Designing a minibinder against a cyanophycin synthase-like domain

Our target is a cyanophycin synthase-like N-terminal domain-containing protein from Eggerthellaceae.

Here is its sequence: MSAQGTAPLVIERLTVRADRVVCDVVLAPGVPRRTTPELAARVRAAHPHVPRHACVNDEGDTFAAVMDHTSLPHLLEHLVIDFQTRAAVRRGDGAEAGSAAAYADAGAALDAVFVGTTEWTDEAAGRARIEVSFLDDLVALRAFRDAIAFLGDAMVR

And here is the minibinder we start from: MFRKLMSLLRRLLRAHRERGLSEEEREEGVREIFELIRKVFRRRDVHLPFSPEEIAASPEQYENFLVALIRHARGFEEELLAAEQ

This is the structural model for those sequences.
Amino acid sequence: MSAQGTAPLVIERLTVRADRVVCDVVLAPGVPRRTTPELAARVRAAHPHVPRHACVNDEGDTFAAVMDHTSLPHLLEHLVIDFQTRAAVRRGDGAEAGSAAAYADAGAALDAVFVGTTEWTDEAAGRARIEVSFLDDLVALRAFRDAIAFLGDAMVR
Amino acid sequence: MFRKLMSLLRRLLRAHRERGLSEEEREEGVREIFELIRKVFRRRDVHLPFSPEEIAASPEQYENFLVALIRHARGFEEELLAAEQ
């Protein structure tokens, strides 16, 4: 299977509501439904706060508990939240905006506590629904695009 | 179970705004909320950009967490109440 140059998830529908973006995605043909330790390692390197996200799951209270064996749409959701949070931090503080302290401060300063949910709508077909809150809908839309692109690159190897 | 989750969230938010919850109270609240979320959002993963410890440690983050979660969960009300029937 090759994912080179091909998006691993395809947006079938994206709806902006007053309080959230609802994104229906489908896995591209041949793309695995689950993450792997190798993919998780690449995510951790580029998005080091993602493993620390609070995540209510069957194995614990953080994303780290499931990050190497969860659904690919679930990883996409966490990346979307991370991209939105990074954008909020960058607005606040120039060159140092990426620090862990700046990350936490951006949430407090902007009321930018982004909440997300992910579920399979048709697991056999590879269809999932991701719902995330947003502060700026254009930033949220870009976050989906950038997160999918990141996954495409990360999964090539 | 959805109604119980929303009642808890609103009660904690009210108490926090009116008198301020201690860090221990906030930690207990986070645990209780997460347990209810597991029961209410059974086939969904629910998450935030901060760790449970970061949420409990900051009075501001705790309030933001409660507000954001109430707002997000309310959008599922019809679906979640139907699933409990």

All the structures and binding effects we discuss are computed estimates, which only experiments could confirm.

Our first step pairs R43→Y with F50→V, both in binder loops, and the predicted effect on binding is unfavorable. Position 43 only grazes the target with either side chain. F50 rests against the target's G107 and V113, and the smaller valine gives up that packing while keeping the backbone hydrogen bond to target A54. Lost bulk is a plausible cause, though we cannot separate the edits. The starting design remains the template, meaning the best design so far, on which each new variant is built.

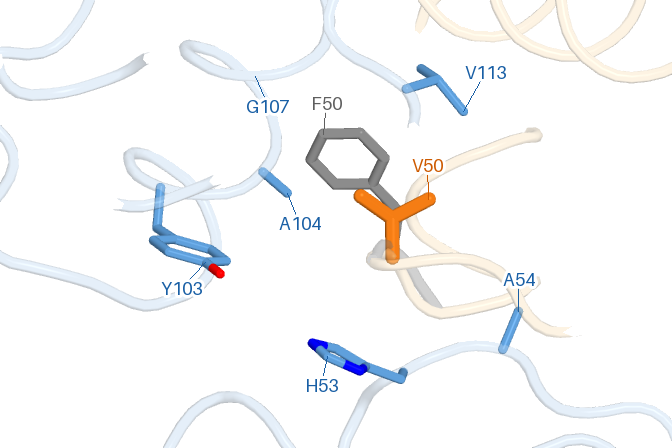
F50→V near target A54, G107 and V113, with the old side chain in gray, the new one in orange and target residues in blue. These views use one predicted model apiece and draw its polar contacts as dashes; only those that persist from model to model count as bonds in the text.

If we introduce I37→L and E79→D, we see looser predicted binding. In the template, I37 on helix 2 leans on the target's V56, and E79 on helix 4 lies near the like-charged target E119. The variant cannot be placed on the target reliably, so we have no new contacts to tell us which edit matters.

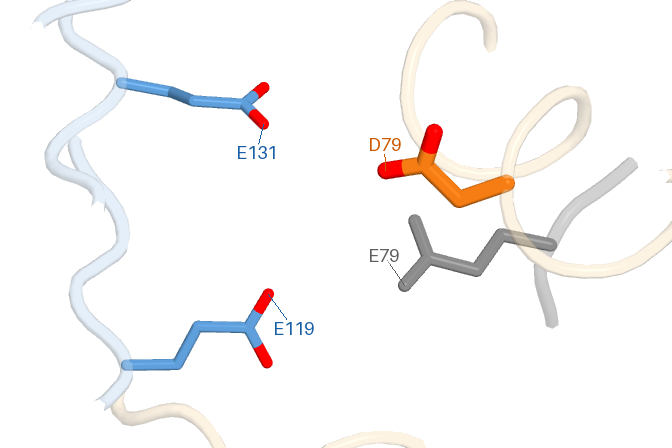
E79→D beside target E119 and E131.

With D45→Q, computed affinity is about the same. This position is on the binder's strand, lying against target H74 and pairing its backbone with target T118. Glutamine keeps both contacts and adds a hydrogen bond to H74, with no evident benefit, so we keep the template.

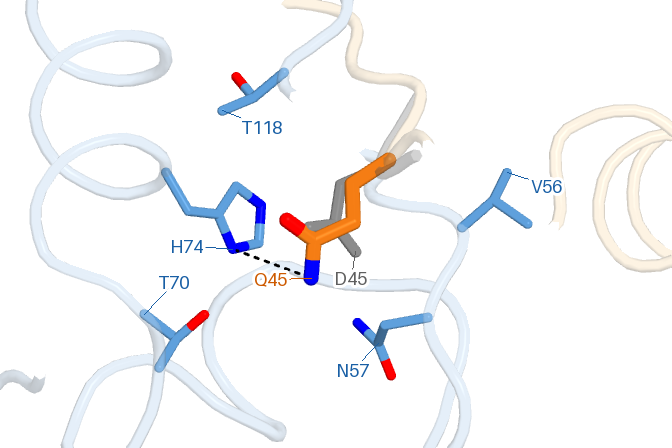
D45→Q with target H74 and T118.

Next comes F76→M on helix 4, and its modelled effect is unfavorable. Phenylalanine lies against the target's T117 and E131, whereas methionine only brushes R20 and E131. Other contacts shift too, including loss of the backbone bond between binder D45 and target T118. A flexible chain seems to cover this patch less well than the flat ring.

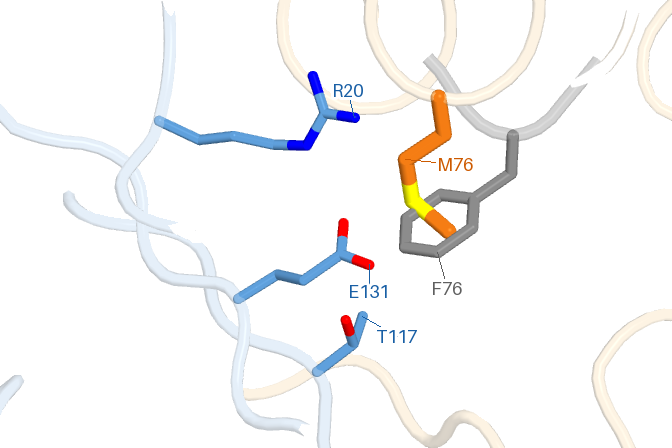
F76→M among target R20, T117 and E131.

If we try F76→Y, the prediction is again looser binding. Tyrosine keeps the ring, and it both touches and hydrogen bonds to the target's R20, T117 and E131. Meanwhile the binder's neighboring H72 loses its packing against target E131 and V132. Accommodating the hydroxyl may cost more than its bonds return, so we should always check what an edit does to its neighbors.

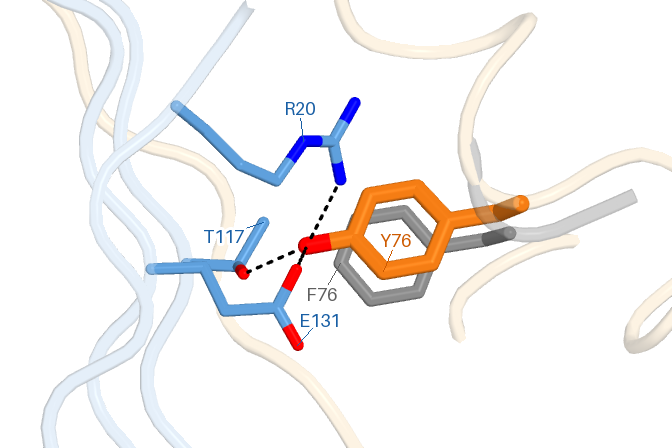
F76→Y facing target R20, T117 and E131.

For R38→L together with P52→H, predicted affinity falls sharply. R38, on helix 2, lies against target V56, hydrogen bonds to the backbone of N57 and G60, and forms a salt bridge with D61. P52, on helix 3, sits against target A54 and D61. A leucine side chain cannot supply those polar bonds, but with two edits and no dependable model of the new complex, that is only a possible explanation.

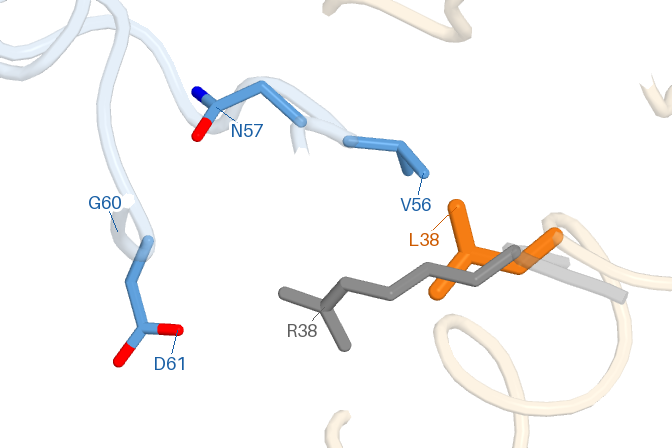
R38→L near target V56, N57, G60 and D61.

Now take H72→E, whose computed effect is strongly unfavorable. From helix 4, the histidine nestles among the target's R20, V115, E131 and V132 and hydrogen bonds to T117. The variant has no trustworthy bound arrangement. We can infer that a negative charge is poorly suited to a site lined by valines and another glutamate.

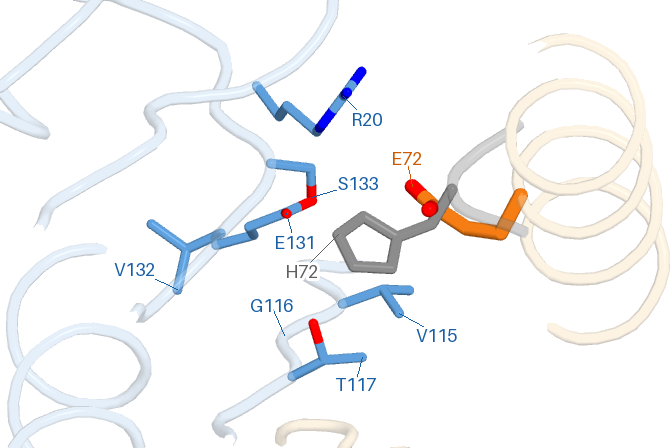
H72→E amid target R20, V115, T117, E131 and V132.

If we make E79→L, we see weaker modelled binding. Leucine removes the negative charge near target E119 but finds no lasting contact of its own. Along the same helix, binder R71 and H72 lose their backbone hydrogen bonds to target R20. The contacts leave the cause unclear, but relieving an apparent repulsion is evidently not enough.

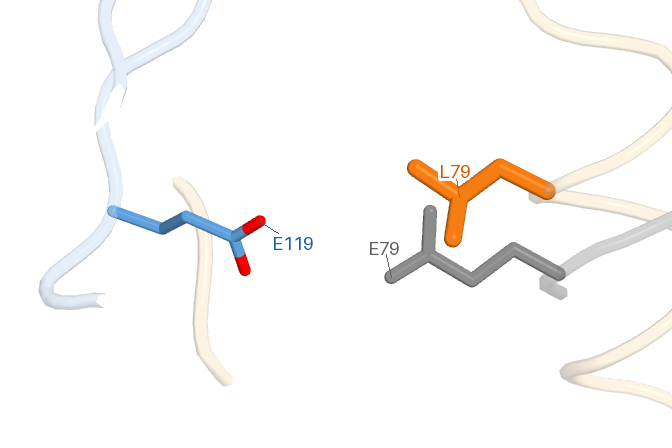
E79→L next to target E119.

With P49→N, predicted affinity rises greatly. In the loop just after the binder's strand, proline touches the target's I81, V113 and F114, and its backbone bonds to target H49. Asparagine gives up the H49 and V113 contacts but hydrogen bonds to target T85 and to the backbone of A112 and F114. It also pairs backbone to backbone with F114. Proline has neither a backbone NH nor a polar side chain, so the gain probably comes from satisfying target groups that it could not. This variant becomes the template.

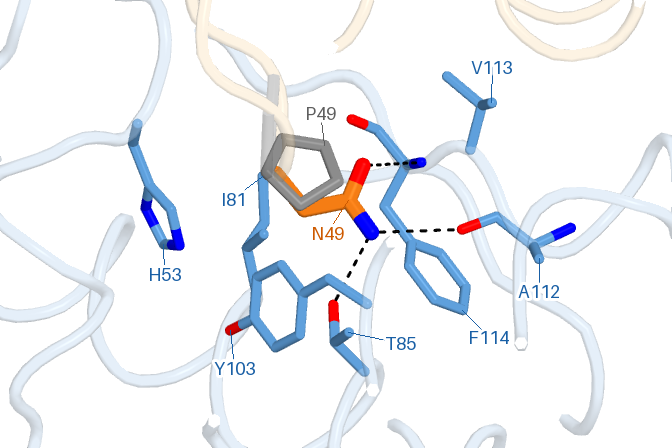
P49→N with target I81, T85, A112 and F114.

On that template we combine F50→V and F65→Y, and the expected effect is strongly unfavorable. Valine again keeps its backbone bond to target A54 and loses target V113. On helix 4, Y65 settles against V113, which F65 had only skimmed, while binder N64 and A68 lose touch with it. Both variants containing V50 fare worse, which suggests a need for bulk there, although neither isolates the edit.

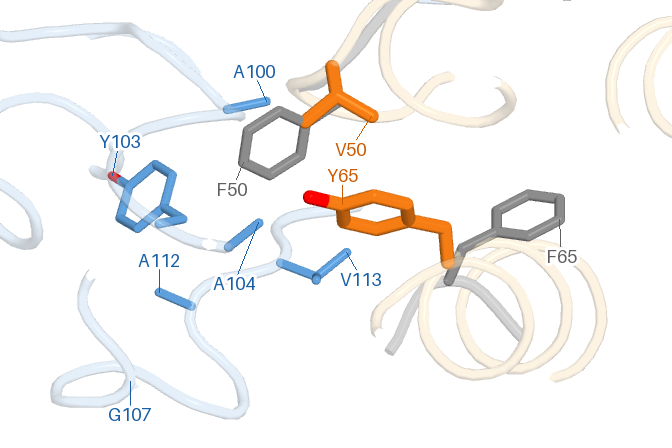
F50→V and F65→Y around target Y103, G107 and V113.

If we introduce R38→M and F76→I, predicted binding is much looser. Methionine lies along the target's V56, N57 and D58, but lacks arginine's salt bridge to D61 and its bonds to the target backbone. Isoleucine hardly reaches target T117 and E131, where the ring used to rest. New salt bridges elsewhere do not make up the difference, and either edit could be responsible.

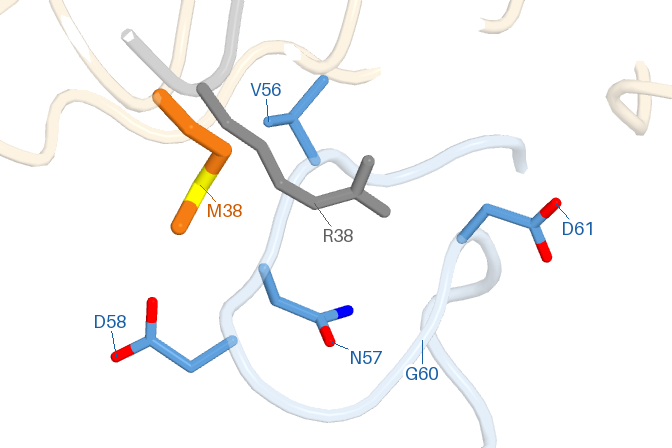
R38→M alongside target V56, N57, D58 and D61.

For L48→R with N49→W, computed affinity drops steeply. L48, on the strand, pairs with the backbone of target A54 and tucks against A54 and V115. Arginine would bring a charge to that nonpolar patch, and tryptophan would replace the compact amide that bonds to target T85, A112 and F114. Both are plausible problems, but the variant's placement is too uncertain for us to read its contacts.

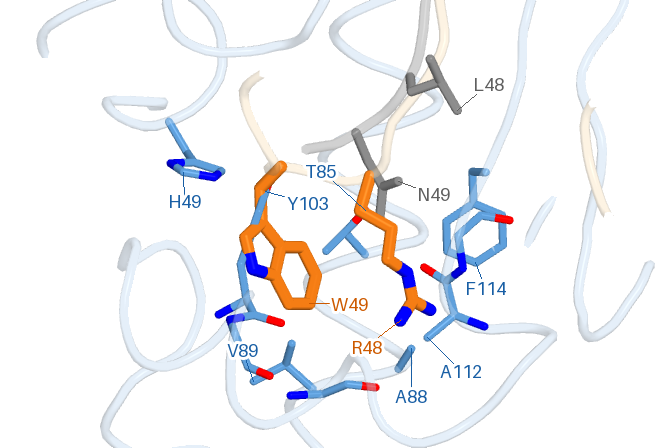
N49→W and L48→R laid onto the earlier design's pose, near target T85, Y103, V113 and F114.

The next step is F34→I with F50→Y, and the modelled effect is unfavorable. On helix 2, isoleucine still touches target V56 and D61 but loses phenylalanine's contact with A54. Y50 retains the old contacts and adds hydrogen bonds to the backbone of target G107 and A112. Lost packing at 34 may outweigh those bonds, or the hydroxyl may carry its own cost.

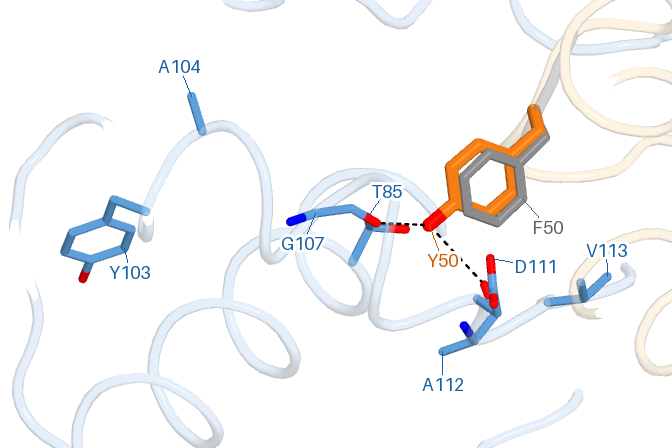
F50→Y near target G107, A112 and V113.

If we put in D45→E, predicted binding holds steady, and the template stays. Like glutamine, glutamate adds a hydrogen bond to target H74 while preserving the packing there and the backbone pairing with target T118. Since all three side chains perform alike, the backbone may matter more here than charge or length.

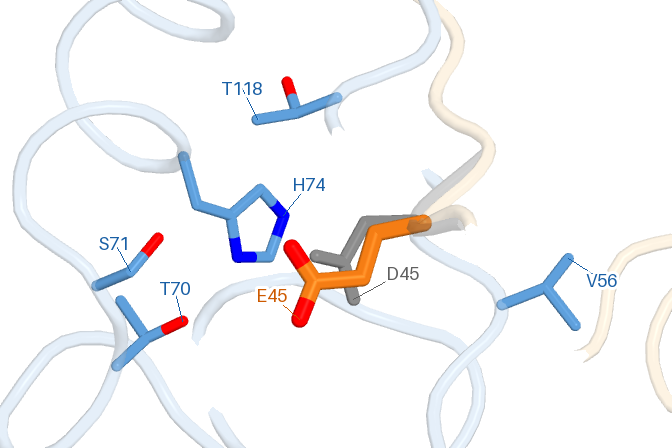
D45→E beside target H74 and T118.

With H47→A and L48→I, both on the strand, predicted affinity increases greatly. H47 touches the target's C55, E77, H78 and G116 and hydrogen bonds to E77. Alanine still touches E77 and H78, bonds to E77 through its own backbone, and keeps the backbone pairing with G116. I48 meets target A54 and V115 just as leucine did.

Nearby, binder F41 gains packing against target T117, V46 against target V56, and F76 against target R20, although binder N64 and R71 give up contacts. Perhaps the smaller side chain lets the strand seat better, while the beta-branched isoleucine favors a strand conformation. The credit belongs to the pair, and both edits join N49 in the template.

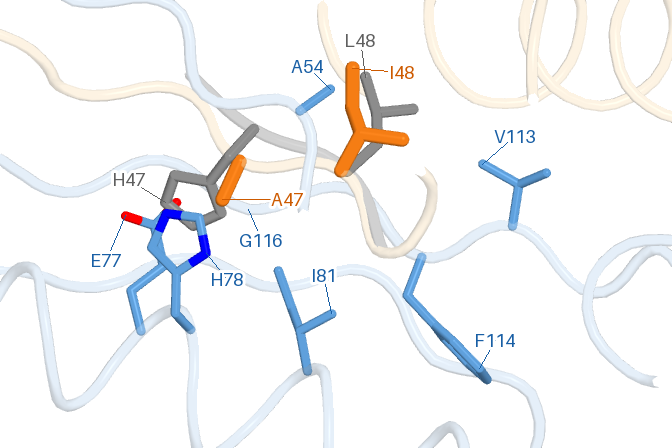
H47→A and L48→I with target A54, E77, H78 and G116.

Now consider N49→W with F76→N, where the computed effect is strongly unfavorable. Tryptophan spreads over a broad target patch including H53, I81 and Y103, and hydrogen bonds to D82 and Y103, but it loses asparagine's bonds to T85, A112 and F114. N76 only grazes target R20 and E131 and no longer reaches T117. Either loss could matter, and the wider contact at 49 does not rescue the pair.

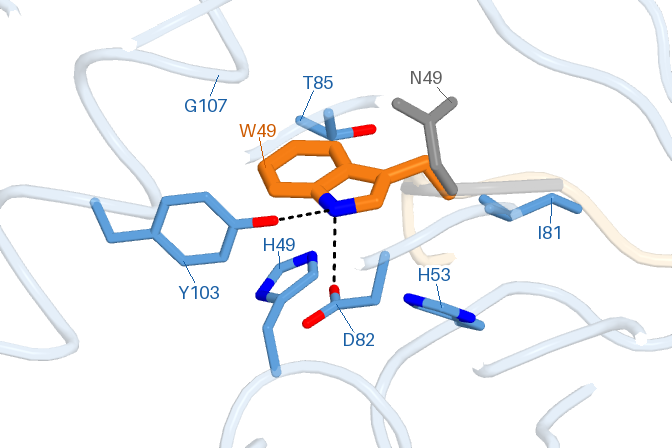
N49→W among target H53, I81, D82, T85 and Y103.

If we introduce R43→H and A68→P, we see about the same predicted binding. Either residue at loop position 43 just skims target T118 and E119, and proline at 68 touches target V113 as alanine did. Proline often disrupts helices, yet this pair shows no net penalty. Neither edit is carried forward.

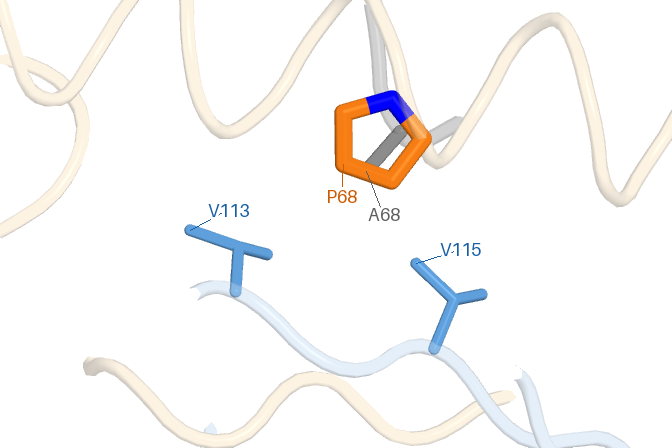
A68→P next to target V113 and V115.

The best design overall therefore carries P49→N, H47→A and L48→I. It is predicted to bind far better than the starting design, and its interface is modelled with confidence.

Here is its sequence: MFRKLMSLLRRLLRAHRERGLSEEEREEGVREIFELIRKVFRRRDVAINFSPEEIAASPEQYENFLVALIRHARGFEEELLAAEQ

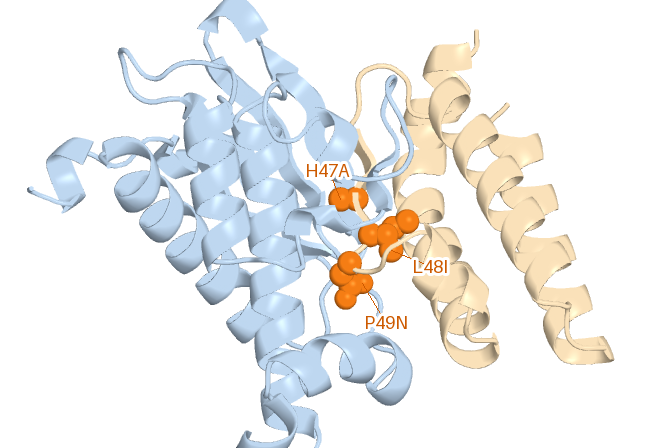
The whole final complex, with the target in pale blue, the binder in pale orange and the side chains that differ from the start as orange spheres.

So what does this target want from a binder? The predictions favor a strand at binder positions 45 to 48 whose backbone pairs with target T118, V56, G116 and A54. Position 45 accepts aspartate, glutamate or glutamine, while a small alanine at 47 and a branched, nonpolar isoleucine at 48 are favored together. At 49 they favor asparagine, a compact polar residue that can bond to target T85 and the backbone of A112 and F114.

Around that strand, they favor keeping the binder's H72 in its site by target T117 and V132, with phenylalanine beside it at 76. Paired edits suggest, less directly, keeping phenylalanines at 34 and 50 for packing and arginine at 38 to meet target D61. They argue against an acid at 72, methionine or tyrosine at 76 and leucine at 79, and more tentatively against a charge at 48 or tryptophan at 49. Above all, the predictions favor new hydrogen bonds only in some settings, so we have to weigh each one against the packing and backbone pairing around it.